Scientist: The target is an IPExxxVDY family protein from a Flavobacteriaceae bacterium, possibly just one domain of it.

Target sequence: MESLKKQKYHLTFDEVDPKFILAIYSGLPSYRLAFLINTCLFSQLKREKDLDFYKDVKFPYFFFQDEVLQIEYRLIKNKTSQISKKQPIDSSPLNSLFNETASLEETFYVLPECKEADYFLVLDGEFGDDQLAHIEHEITKLEDVLSAYYIPFENIKSKTHLTF

Starting minibinder: SEMRRRLRDPSVRRRFLAFLLRQPEIREQVGNVVGDVDELPDSEIIEILVGLADLLGEATIERYFAAFLAEEAAQ

The predicted pose of the binder on its target:
Amino acid sequence: MESLKKQKYHLTFDEVDPKFILAIYSGLPSYRLAFLINTCLFSQLKREKDLDFYKDVKFPYFFFQDEVLQIEYRLIKNKTSQISKKQPIDSSPLNSLFNETASLEETFYVLPECKEADYFLVLDGEFGDDQLAHIEHEITKLEDVLSAYYIPFENIKSKTHLTF
Amino acid sequence: SEMRRRLRDPSVRRRFLAFLLRQPEIREQVGNVVGDVDELPDSEIIEILVGLADLLGEATIERYFAAFLAEEAAQ
């Protein structure tokens, strides 16, 4: 009985409120990007508990809430790579004397449908068009940000990953 | 390098980050992004130091490390 009720509520379309999502393409370390954003947007992003949607996989997450303006900024690293130990190409005893153990890298994503984005700046609250354009402009202007552009929230399949 | 060798020790990393965050010019740049150093997990200490090294440049971070060692030796 309980599982049927939970399954029923889990299927509602109102589970995740619409948000503005700026995809950011940059090789900057997460703290460096957070420092820069706080400077150019006059925000106070602070590291919060990492996002975890996969077993033992965590994604850096920074949060700022402006209670006066009723807006929230979330900086999220889209990619986390883990190195796992795998058997060498050939596990025969003879070849193990001459072979090196290969490391395999597995990459996980907050939004797997947007694998090329390095970060997302998720904007929640009442933003005007001028504010959204200003934010996009300031982020794109940052040194070592290759590009930034908004993704339509309705096109996101992994919306449950954005239920902070 | 000597800095990289010493920073393999987690306690050295944590104390060095604490030292950096006491420097006025660094606190001015990083504001409230970093929480209480004593409460941070070691993996987060590493991420912050990487971000600071990228921000300051390797030569600058090495100068701070030398100052850190001098402060520790004086205590």

Colleague: Every structure and binding effect we discuss is a computed prediction, not a measurement.

Scientist: Would V50N, in the binder's fourth helix, be a gain or a loss for binding?

Colleague: A predicted loss. Neither design has a reliable pose on the target, so contacts can't explain it. Asparagine is more polar than valine and generally a poor helix former, which may matter.

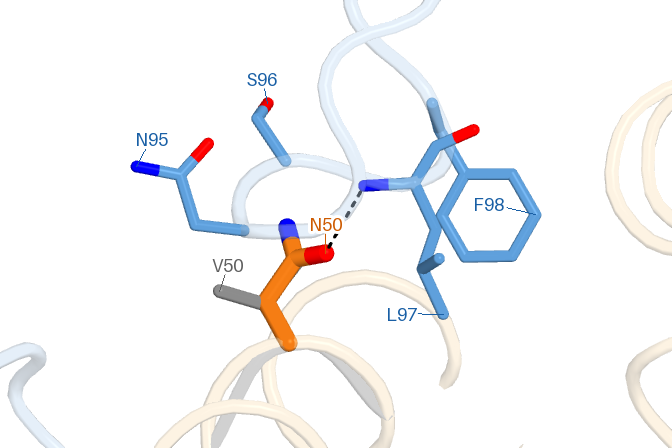
V50N near target Asn95, Ser96, Leu97 and Phe98, with the old side chain overlaid in gray, the new one in orange and target residues in blue. Here and below, any dashes link polar atoms that lie close in one sampled model; the description keeps to bonds found in a majority of the models.

Scientist: Say whether E44R+E47D, in the same helix, raises predicted binding.

Colleague: It doesn't; it lowers it. One replacement reverses a charge and the other shortens an acidic side chain. The placement stays uncertain, and neither can be blamed individually.

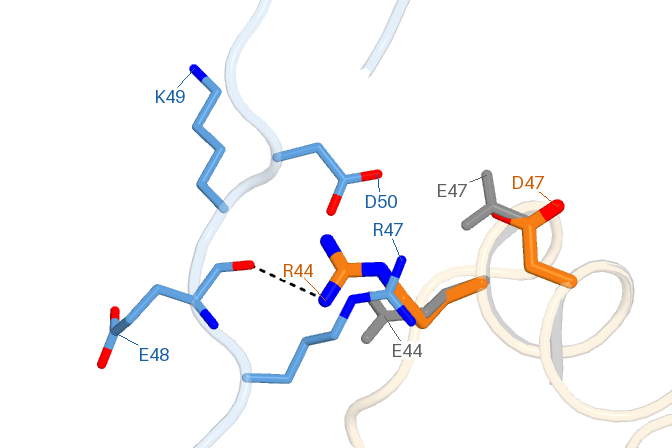
E44R+E47D with target Arg47, Glu48, Lys49 and Asp50.

Scientist: If I48Q were made, would you call the result a stronger or weaker binder?

Colleague: Weaker, by prediction. A branched hydrocarbon on the fourth helix becomes a polar amide. That could cost hydrophobic packing, but there is no dependable pose to show it.

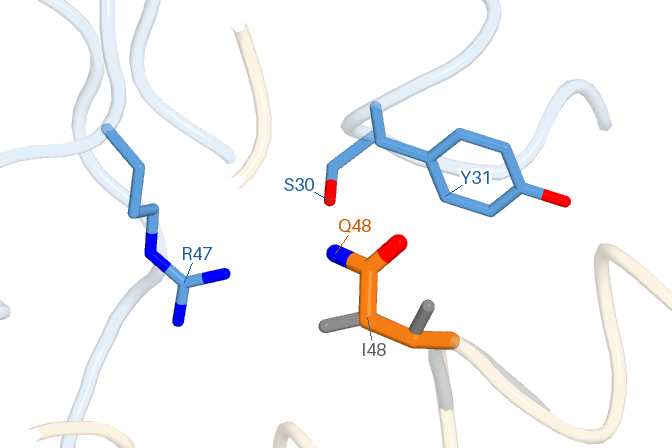
I48Q with target Ser30, Tyr31 and Arg47.

Scientist: Assume E47F+G51K were introduced. Is binding predicted to drop?

Colleague: Yes, it's predicted to drop. The fourth helix trades an acid for an aromatic ring and gains a long, positive side chain where it had none. With the docking unresolved, the cause is unclear.

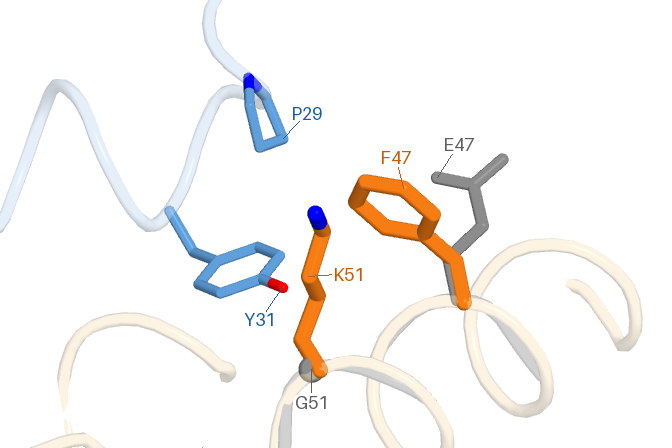
E47F+G51K with target Pro29 and Tyr31.

Scientist: Would Q29A+E44D be a gain or a loss?

Colleague: Neither one; predicted binding is about the same. The binder's Gln29, in the third helix, shrinks to alanine, while its Glu44 shortens but keeps its charge. Neither design docks convincingly, so this says little about what those positions tolerate. The starting design remains the parent.

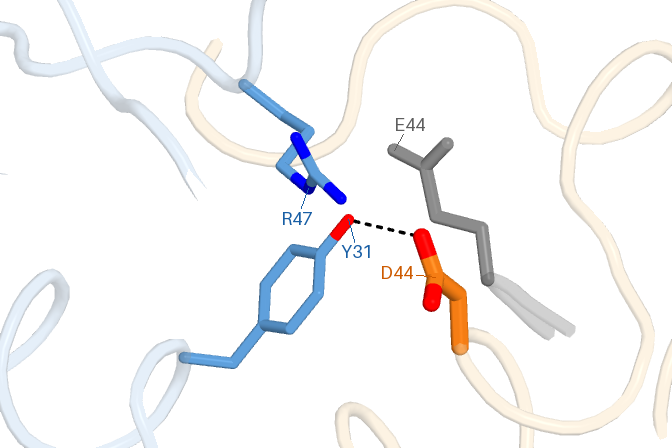
E44D with target Tyr31 and Arg47.

Scientist: Say whether E47R+L55I raises binding.

Colleague: It doesn't; the prediction falls. The fourth helix gets a charge reversal and a side chain that branches closer to the backbone. Every design that replaces the binder's Glu47 has fared worse, but always with a second replacement and without a trustworthy pose.

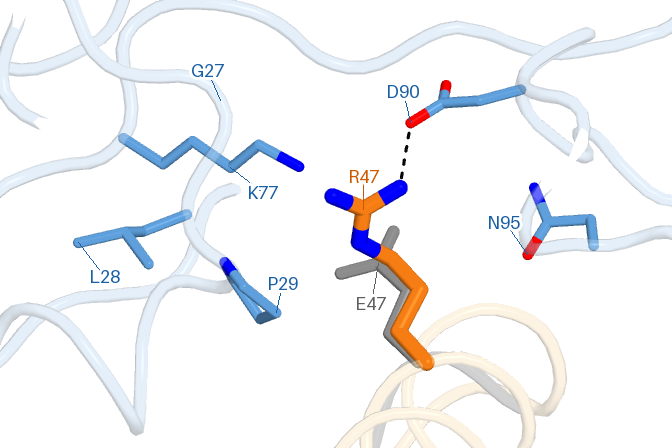
E47R with target Gly27, Leu28, Pro29, Lys77, Asp90 and Asn95.

Scientist: With V33Q, in the third helix, is the binder stronger or weaker?

Colleague: Weaker, as modelled. A compact nonpolar side chain becomes longer and polar. The position may prefer hydrophobic character, though there are no firm contacts to confirm that.

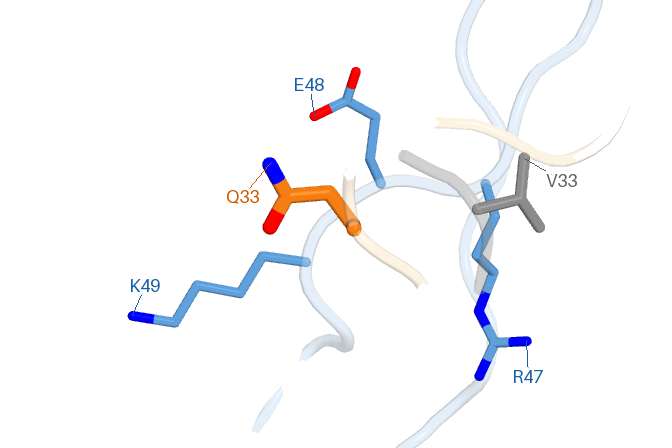
V33Q with target Arg47, Glu48 and Lys49.

Scientist: Assume N32E were introduced next door. Is binding predicted to drop?

Colleague: No, it's predicted to rise, and a credible pose appears. The binder's Glu32 just grazes Lys46 in a target loop. A negative charge plausibly suits that loop, which also carries Arg47, and glutamate favors helices more than asparagine does. So light a contact can't establish the reason, though. This design becomes the parent.

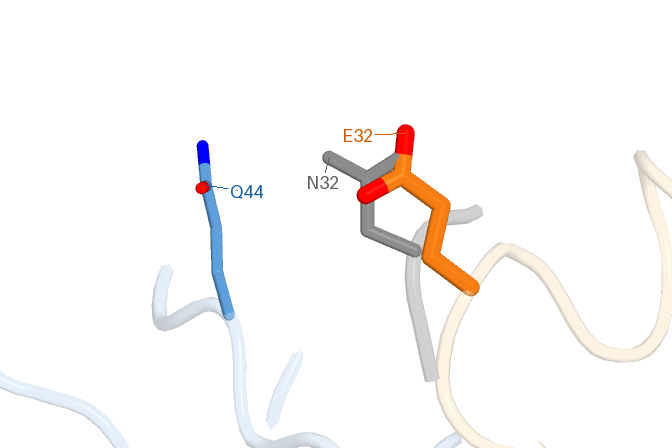
N32E with target Gln44.

Scientist: On that parent, would E44K+G51S be a gain or a loss?

Colleague: A large predicted loss. In the parent, the binder's Glu44 forms a salt bridge with target Arg47, although it also lies near the like-charged target Asp50. The binder's Gly51 has no consistent contact. After the replacements, the pose is no longer reliable. Lysine facing arginine is a likely culprit, but the serine could contribute too.

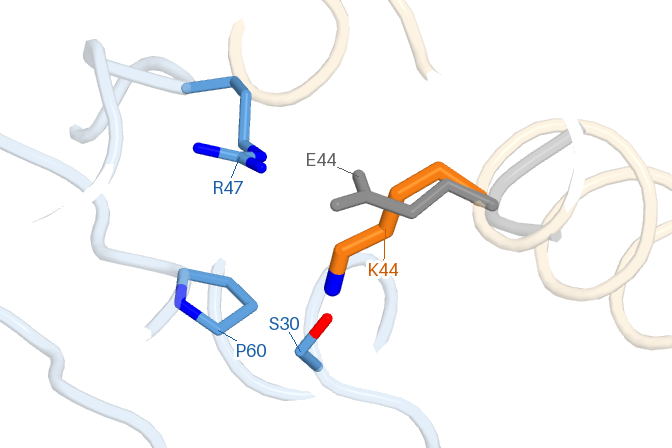
E44K, overlaid on the parent's pose, with target Ser30, Arg47 and Pro60.

Scientist: Say whether V30A raises binding.

Colleague: It doesn't; it's predicted to lower it. The parent's Val30, in the third helix, lightly brushes Phe35 on a target helix. Alanine has less nonpolar surface to offer that ring, which may be why the pose becomes uncertain.

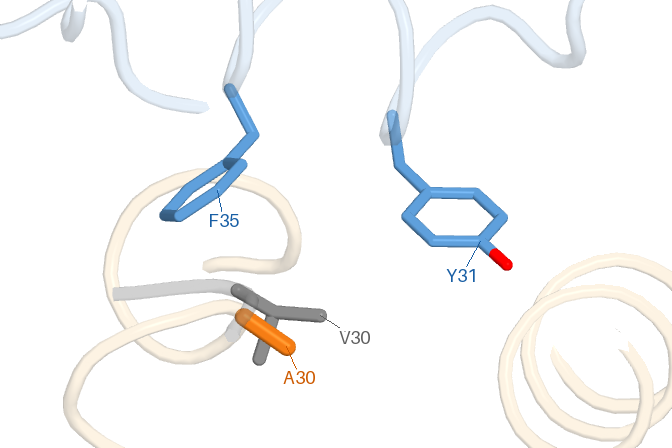
V30A, overlaid on the parent's pose, with target Tyr31 and Phe35.

Scientist: If V30H were made instead, would the binder be stronger or weaker?

Colleague: Weaker, in the prediction. Again, valine's marginal contact with target Phe35 gives way to an unresolved pose. Histidine is larger but also more polar, so added bulk alone apparently isn't enough in this parent.

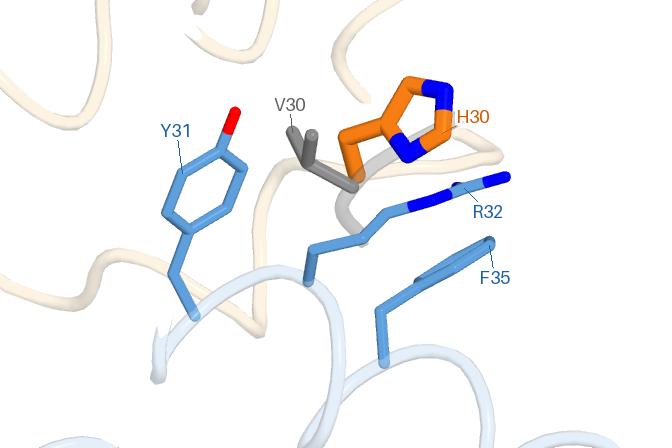
V30H, overlaid on the parent's pose, with target Tyr31, Arg32 and Phe35.

Scientist: Assume I48K were introduced. Is binding predicted to drop?

Colleague: Yes, it's predicted to drop sharply. The parent's Ile48 rests against target Tyr31, on the same helix as Phe35, and with lysine there is no dependable pose. Since glutamine also did worse here, I infer that this position needs a nonpolar side chain to cover the ring.

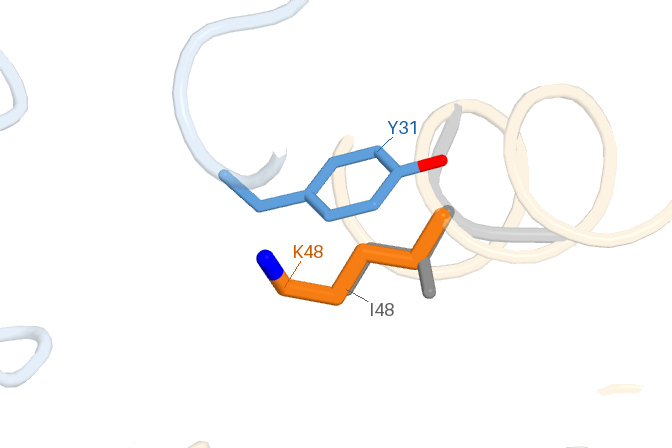
I48K, overlaid on the parent's pose, with target Tyr31.

Scientist: Would V30H+L56Y be a gain or a loss?

Colleague: A large predicted gain, and this becomes the parent. The binder's His30 only skims target Phe35, as valine did, and position 56, in the fourth helix, makes no lasting target contact as either leucine or tyrosine. But the pose shifts. The backbone hydrogen bond to target Arg47 passes from the binder's Val33 to its Glu32. Val33 also leaves target Phe62, and the binder's Leu55 leaves target Arg32.

V30H alone did worse on the same parent, so L56Y makes the difference, at least alongside histidine. It may alter how the binder's helices sit together, but its contacts don't explain the gain.

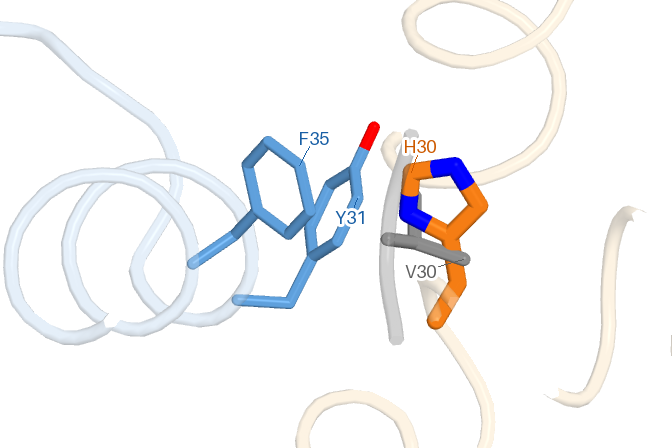
V30H with target Tyr31 and Phe35.

Scientist: Say whether H30F raises binding.

Colleague: It does, by a wide predicted margin. Where histidine hardly reached target Phe35, phenylalanine nestles against both Tyr31 and Phe35. A larger, nonpolar ring probably suits this aromatic patch better. The binder's Glu44 is also no longer close to target Asp50, which may ease some repulsion. This design is the new parent.

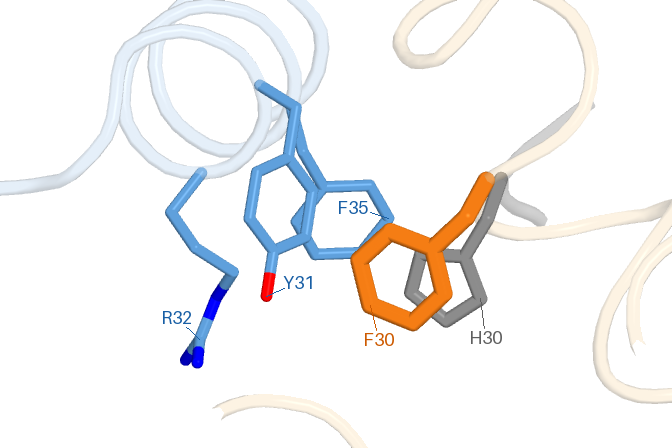
H30F with target Tyr31, Arg32 and Phe35.

Scientist: If V34T were made, in the third helix, would you call the result stronger or weaker?

Colleague: Much weaker, as computed. Threonine has nearly valine's shape and still lies against target Tyr31, but it swaps a methyl for a hydroxyl. The binder's Phe30 loses target Phe35, and its Glu32 loses both the packing with target Lys46 and the backbone bond to Arg47. The binder's Val33 takes that bond back and returns to target Phe62, while its Glu44 gains a hydrogen bond to target Tyr31. A polar group here seems to tip the interface toward a less favorable arrangement, so the parent stays.

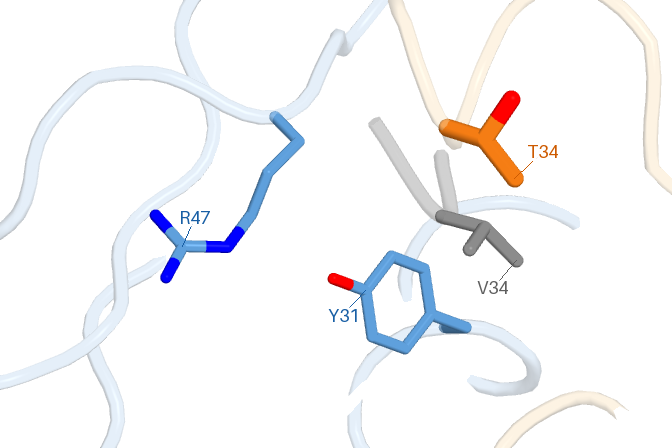
V34T with target Tyr31 and Arg47.

Scientist: Assume E44D were introduced by itself. Is binding predicted to drop?

Colleague: Yes, it's predicted to drop steeply. The binder's Asp44 keeps the salt bridge to target Arg47, and even adds packing and a hydrogen bond with target Tyr31. However, the pose shifts, and Phe30 and Glu32 on the binder lose the same contacts as with V34T. Its Glu32 now meets target Gln44, and its Val33 again takes the Arg47 backbone bond and touches Phe62.

Perhaps the shorter acid can only reach Arg47 by moving the binder. The same replacement looked harmless alongside Q29A, but that design had no settled pose to disturb.

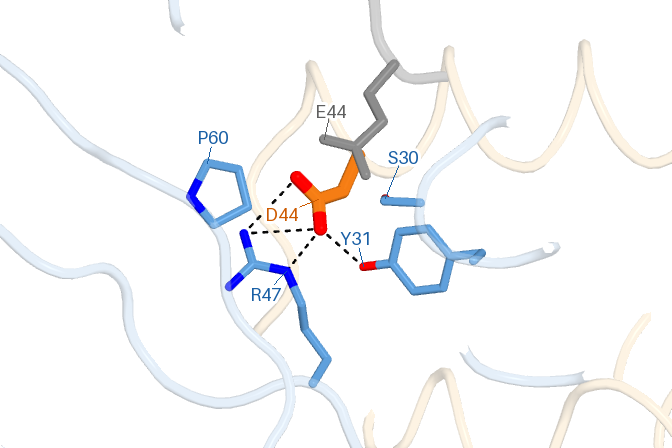
E44D with target Ser30, Tyr31, Arg47 and Pro60.

Scientist: Which design is best overall?

Colleague: The one carrying V30F+N32E+L56Y relative to the start. It is predicted to bind far better, and its modelled interface is confident.

Final sequence: SEMRRRLRDPSVRRRFLAFLLRQPEIREQFGEVVGDVDELPDSEIIEILVGLADLYGEATIERYFAAFLAEEAAQ

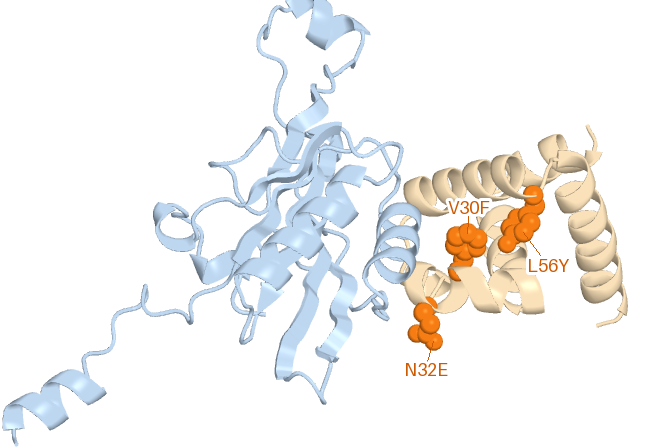
The final complex, with the target in pale blue, the binder in pale orange and side chains that differ from the start as orange spheres.

Scientist: What does this target want from a binder?

Colleague: The predictions favor nonpolar cover for the target helix bearing Tyr31 and Phe35. On the binder, that means an aromatic Phe30 against both rings, Val33 against both rings and Ala34, and Val34 and Ile48 against Tyr31. The binder's Gln29 also packs with target Phe35, and its Glu47 with target Pro29, though neither was replaced alone.

At the target's positively charged loop, they favor two binder glutamates: Glu32, which lies against Lys46 and bonds backbone to backbone with Arg47, and Glu44, which forms the salt bridge with Arg47. They also favor keeping the binder's Tyr56, despite its lack of steady target contact.

They argue against polar or charged side chains at binder positions 33, 34 and 48, against shrinking position 30, and against shortening Glu44 or, less certainly, reversing its charge. An extra hydrogen bond to target Tyr31 appears a poor trade when the Phe30 and Glu32 contacts are lost with it.